The surface covered by the binder was a patch of helices and adjoining loops on an anti-anti-sigma factor from Streptomycetaceae, with hydrophobic side chains lying among polar and charged ones. The binder was a nanobody of 121 residues. Nothing was measured at the bench: all structures and effects on binding were computed predictions.

Target sequence: MTALPSPLLTVTAEEGPGWVRLRLTGDLDYDTSSELVARAMEQLAARPGLDELYLDCAGLEMCDSMGVSALLQVHRDTAARRVRLHVEEAPPFLDRIMRITGIDHLFARQEQKDRRPARGAGEEGPSDPHPSPTS

Starting nanobody: QVQLVESGGGLVQAGDSLRLSCAASGLTSSLFAAGWFRQAPGREREFVASINVEANEKYGTDSVKGRFAISRDNAKNTMYLQMNSLKPEDTAVYYCAALFTDDGGGLQDYWGQGTQVTVSS

Numbering ran sequentially along each chain, without an antibody scheme. At the start, the binder's CDR3 loop laid L99 and L107 against target I97, while binder F37, A97, L99, D109 and W111 gathered around target I100. Each design was made from the template, meaning the best design up to that point.

With T101I and D109N introduced into the binder, the predicted verdict was impaired binding. Binder T101 had only grazed target S65, whereas D109 had rested on target I100 and formed a salt bridge with R96. The mutant could not be placed reliably. Asparagine's lack of charge was a plausible cause, but the two mutations were not separated, and neither was kept.

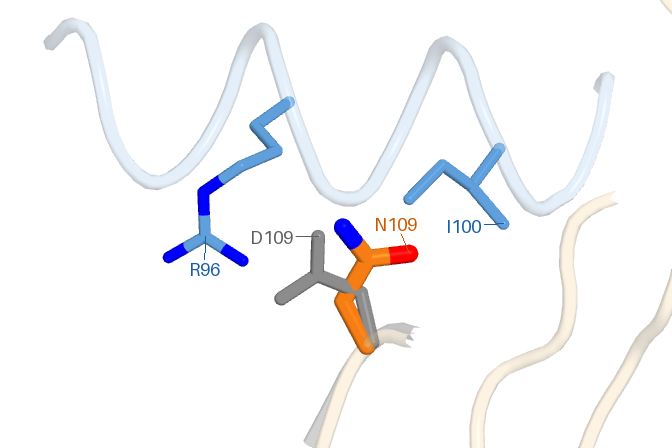
D109N laid onto the earlier pose, with the old side chain in gray, the new one in orange and target R96 and I100 in blue. In every panel, a dashed line is a polar contact in that particular model; some don't hold up in repeat predictions, and the text doesn't count them.

E57S with G106R left the nanobody a stronger predicted binder and gave a new template. In CDR2, E57 had formed a salt bridge with target R76, while serine found no lasting partner. In CDR3, arginine brushed target M62 as well as the D64 that glycine had skimmed. A positive charge near D64 may have helped, but the pose also moved, and these light contacts did not explain the gain.

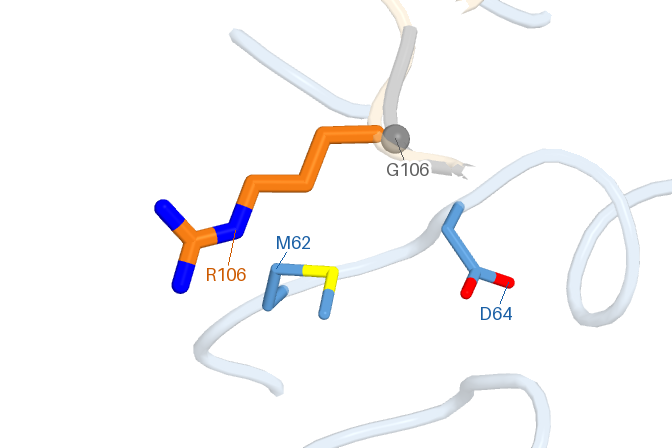
G106R near target M62 and D64, with the old binder laid onto the new pose.

F32Y yielded a binder expected to grip the target more firmly than the template, and it was carried forward. Both rings at this CDR1 position lay against target S65, V68 and T101, although the pose shifted. Tyrosine keeps the aromatic ring and adds a hydroxyl, which perhaps suited this partly polar patch, though no new hydrogen bond appeared.

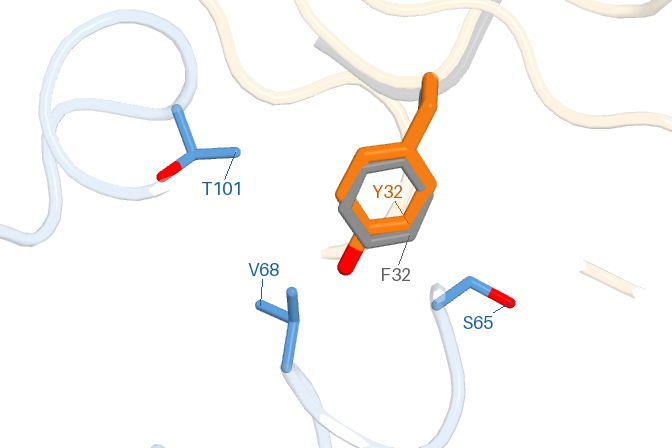
F32Y beside target S65, V68 and T101.

The pair L99W and G105N, set against the template, underperformed it by a wide margin in the prediction and was dropped. Binder L99 had nestled against target I97 and I100, and the backbone of G105 had hydrogen-bonded to that of target S65. No dependable pose emerged afterwards. Tryptophan may have been too bulky for the leucine's place, although a contribution from G105N could not be excluded.

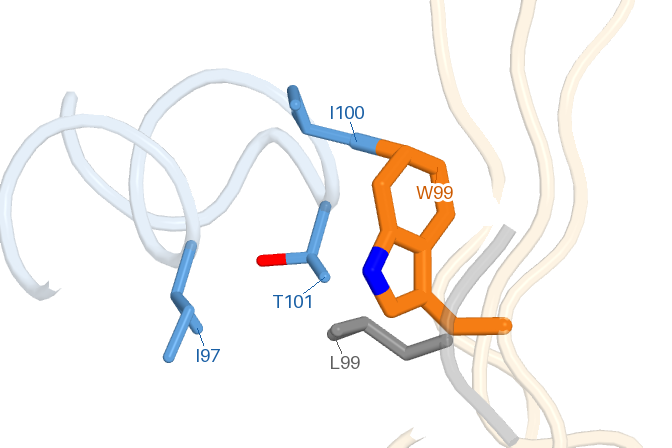
L99W with target I97, I100 and T101.

When L99T was introduced alone, the computed verdict was severe impairment, and the template stood. The leucine's contacts with target I97 and I100 gave way to an uncertain pose. Threonine is shorter, branches close to the backbone and carries a hydroxyl, so it probably could not cover the two isoleucines. Here the loss could be assigned to position 99 itself.

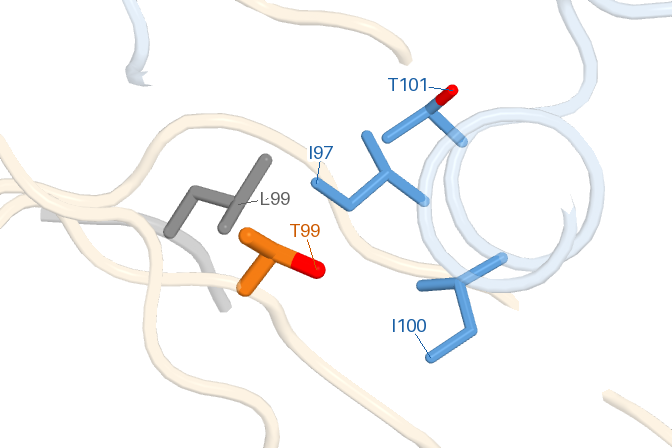
L99T with target I97, I100 and T101.

S50T and L107A left the nanobody a far weaker binder in the prediction, and both were discarded. In the template, S50 of CDR2 hydrogen-bonded to the backbone of target G102, and binder L107 lay across target D64, S65 and I97. The mutant had no trustworthy placement. Alanine would remove most of the leucine's packing surface, and threonine's extra methyl might crowd a close approach to the backbone; either could have been responsible.

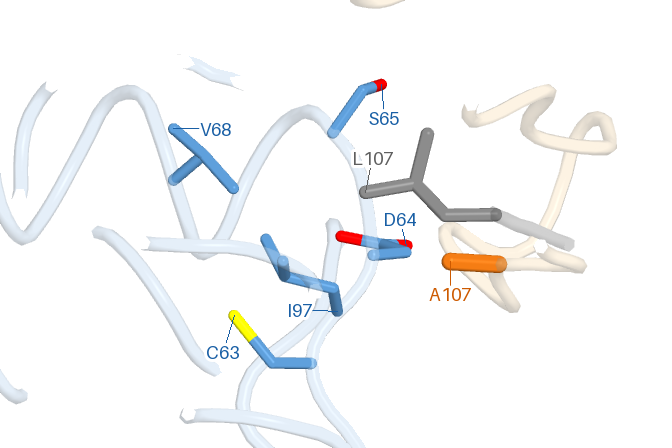
L107A laid onto the earlier pose, among target C63, D64, S65, V68 and I97.

Y59L with A97M yielded a binder predicted to hold the target much less firmly, so the template was retained. Y59 in CDR2 had leaned on target H105, but leucine only skimmed target R99 and G102. Methionine in CDR3 still met target I100, as alanine had. The pose moved: binder S50 and N52 gained hydrogen bonds to the backbone of target I100 and T101, while binder Y32, F37 and F47 lost target V68, R99 and G102, respectively. The new bonds apparently did not repay the lost packing.

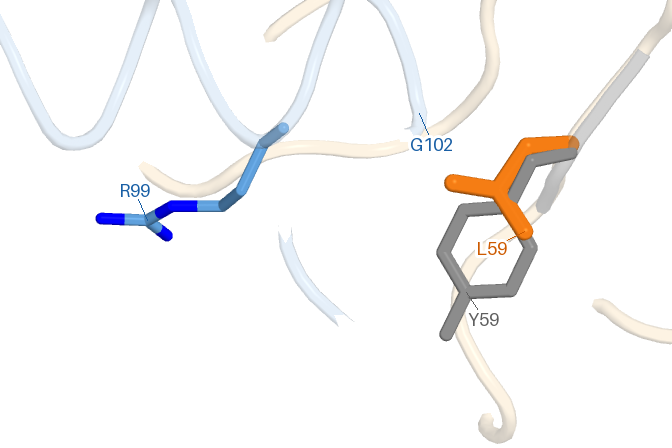
Y59L near target R99 and G102, with the old binder laid onto the new pose.

The set A55L and D109E outperformed the template in predicted binding and replaced it. A55 in CDR2 had made no stable contact, whereas leucine reached target L72, a natural hydrophobic partner. Glutamate, one methylene longer than aspartate, kept the salt bridge to target R96 and added packing against R96 and I100 that the template had by then lost. Binder N52 also gained a hydrogen bond to the backbone of target T101, while binder Y32, F47 and W111 parted from target V68, G102 and I100. Either mutation could have supplied the benefit.

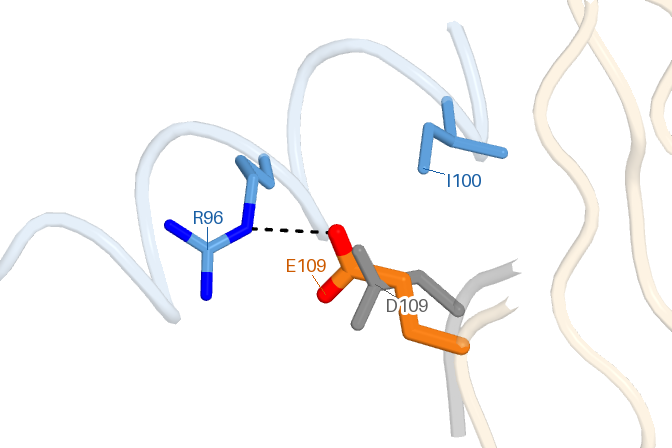
D109E beside target R96 and I100.

Once A33I and L107H were introduced, the modelled verdict was a large impairment, and neither was adopted. A33 in CDR1 had touched target I100 and T101, but isoleucine kept only T101. Histidine retained target I97 and hydrogen-bonded to the backbone of C63, giving up the leucine's packing on D64 and S65. In the altered pose, binder F47 and S50 gained contacts, but Y32 and N52 lost target T101 and L55 lost target L72. The new side chains seemed to have displaced the binder from a better fit.

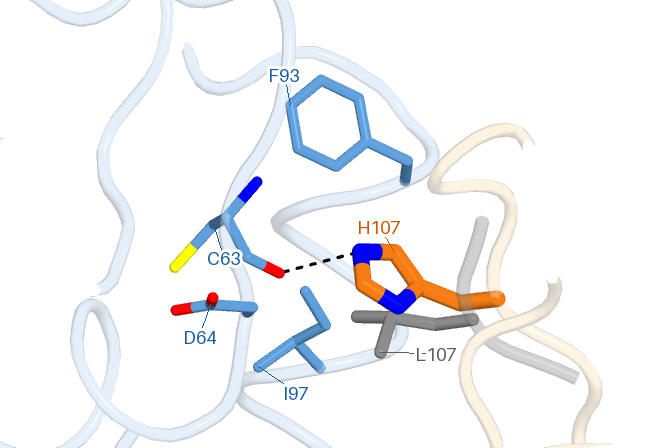
L107H among target C63, D64, F93 and I97, with the old binder laid onto the new pose.

E109Q left the nanobody a much weaker predicted binder and was rejected. Glutamine still lay against target R96 and I100, but the salt bridge to R96 became an ordinary hydrogen bond, and binder G105 lost a hydrogen bond to target S65. Because glutamine is nearly the same shape as glutamate, this comparison pointed to the negative charge as the valuable property.

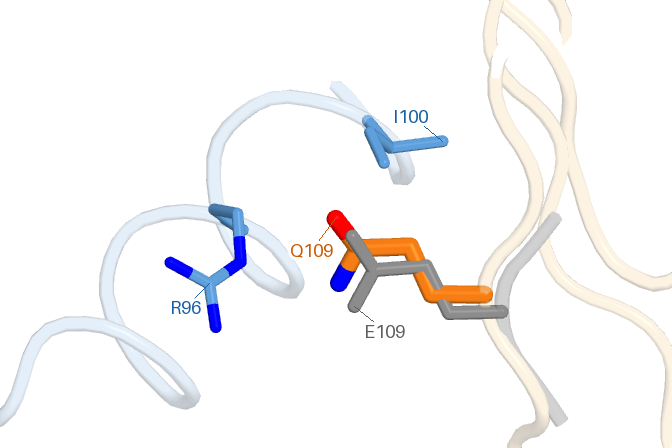
E109Q beside target R96 and I100.

L99E and L107P yielded a binder expected to grip far less firmly than the template, which stayed. Both leucines had covered target I97, with L99 also on target I100 and L107 on target D64 and S65. No reliable complex was obtained for the mutant. Burying a carboxylate against isoleucines is costly, and proline restricts a loop's backbone, so both changes were plausible causes.

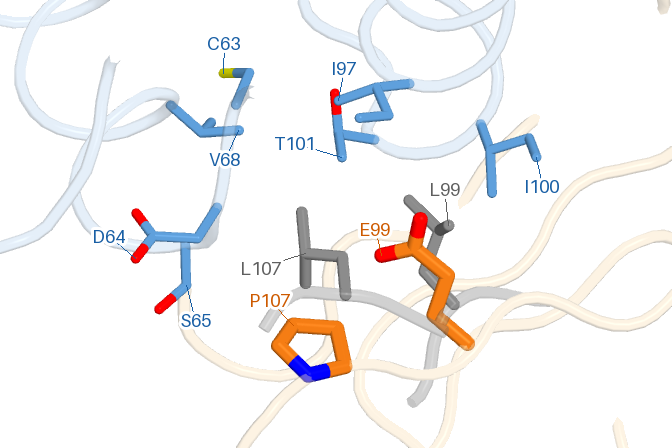
L107P and L99E laid onto the earlier pose, near target residues including D64, S65, I97 and I100.

The combination S50L and G105K fell far below the template in predicted binding and was set aside. Binder S50 had hydrogen-bonded to the backbone of target G102, and binder G105 to target S65; the mutant's placement was unresolved. Leucine has no hydroxyl and needs more room than serine, whereas lysine could in principle still bond through its backbone. That made S50L the likelier cause, though it was not tested alone.

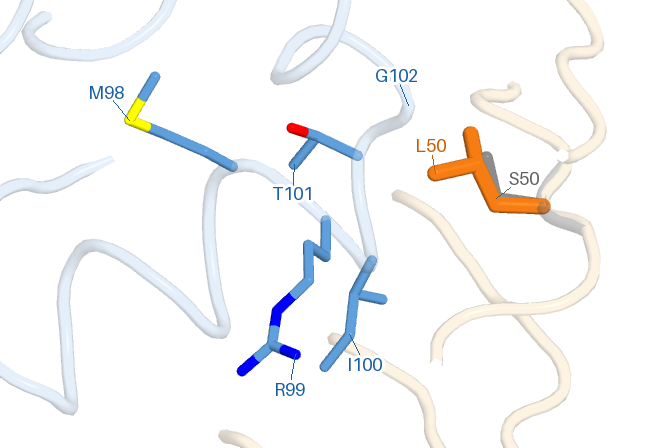
S50L laid onto the earlier pose, beside target M98, R99, I100, T101 and G102.

With E54V and G105H introduced, the predicted verdict was essentially no change, and the template was kept. Position 54 in CDR2 had no persistent contact before or after. Histidine preserved the backbone-to-backbone hydrogen bond with target S65 and reached target Y30; a further bond from position 105 to S65 disappeared, while binder G104 gained one. Glycine was therefore not indispensable here, and an added contact did not guarantee an advantage.

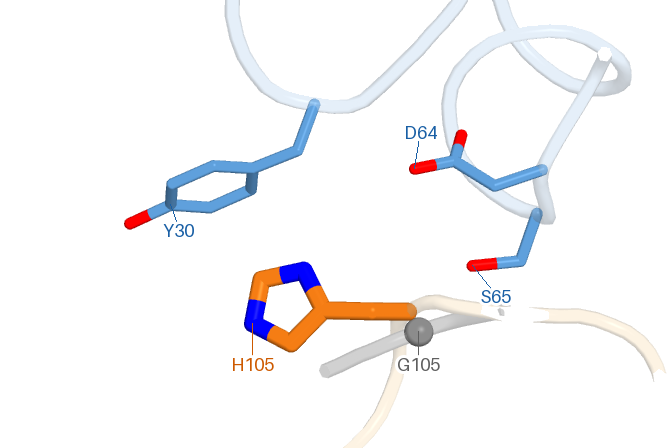
G105H near target Y30, D64 and S65, with the old binder laid onto the new pose.

G35R and L107E left the nanobody a far poorer binder by computation, and both were abandoned. G35 in CDR1 had lain just within reach of target I100, and binder L107 had covered target D64, S65 and I97. The mutant could not be positioned with confidence. Arginine may have lacked room beside I100, and glutamate would have brought a negative charge next to acidic D64 and nonpolar I97.

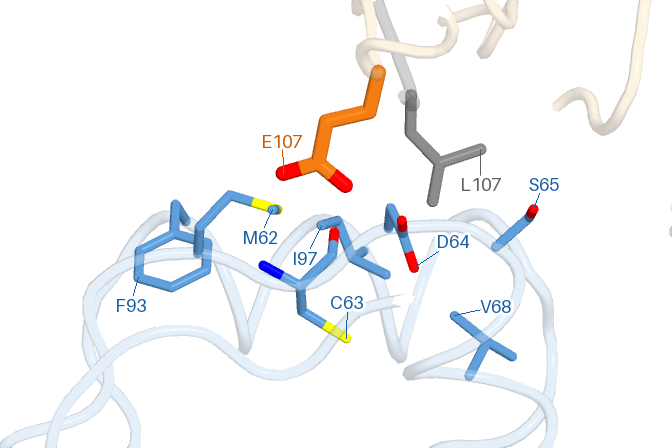
L107E laid onto the earlier pose, among target residues including D64, S65, F93 and I97.

K58T with T101V yielded a binder predicted to grip more firmly, and it became the template. Neither lysine nor threonine at CDR2 position 58 held a steady contact, and valine at binder position 101 only grazed target S65, as threonine had. The contacts did not explain the improvement. Tolerance of valine did hint that the earlier T101I and D109N design had suffered mainly from its lost charge.

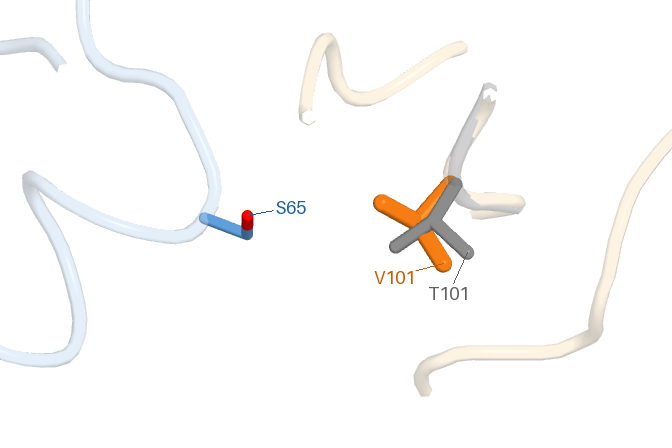
Binder T101V near target S65, with the old binder laid onto the new pose.

This template was the best design overall. It carried F32Y, A55L, E57S, K58T, T101V, G106R and D109E, had a confidently modelled interface, and was predicted to bind far better than the starting nanobody.

Final nanobody: QVQLVESGGGLVQAGDSLRLSCAASGLTSSLYAAGWFRQAPGREREFVASINVELNSTYGTDSVKGRFAISRDNAKNTMYLQMNSLKPEDTAVYYCAALFVDDGGRLQEYWGQGTQVTVSS

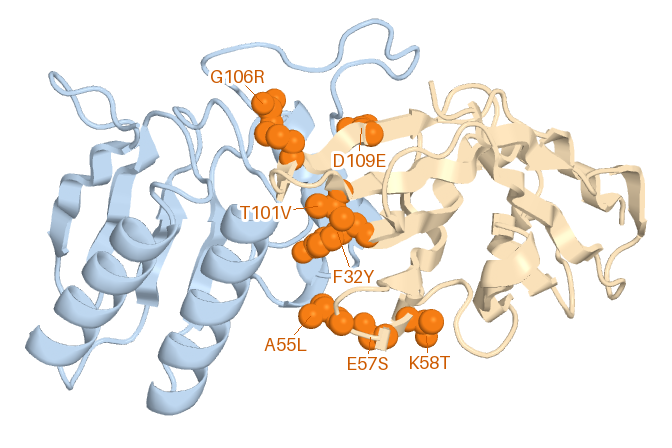
The whole final complex, with the target in pale blue, the binder in pale orange and side chains that differ from the start as orange spheres.

Taken together, the predictions favored a binder that covered target I97 and I100 with leucines at positions 99 and 107 and offered target R96 a negative charge from position 109, glutamate in the best design. They preferred tyrosine to phenylalanine at binder position 32. The favored interface also had binder L55 on target L72, binder Y59 on target H105, and hydrogen bonds from binder S50, N52 and G105 to the target's backbone, although their separate worth was not established.

The clearest things to avoid were a short polar residue at binder position 99 and a neutral one at 109. On the weaker evidence of paired mutations, the predictions also disfavored bulk or charge at 99, replacing L107 or Y59, and enlarging the small binder residues A33, G35, S50 and A97, which sat close against the target stretch from I100 to G102.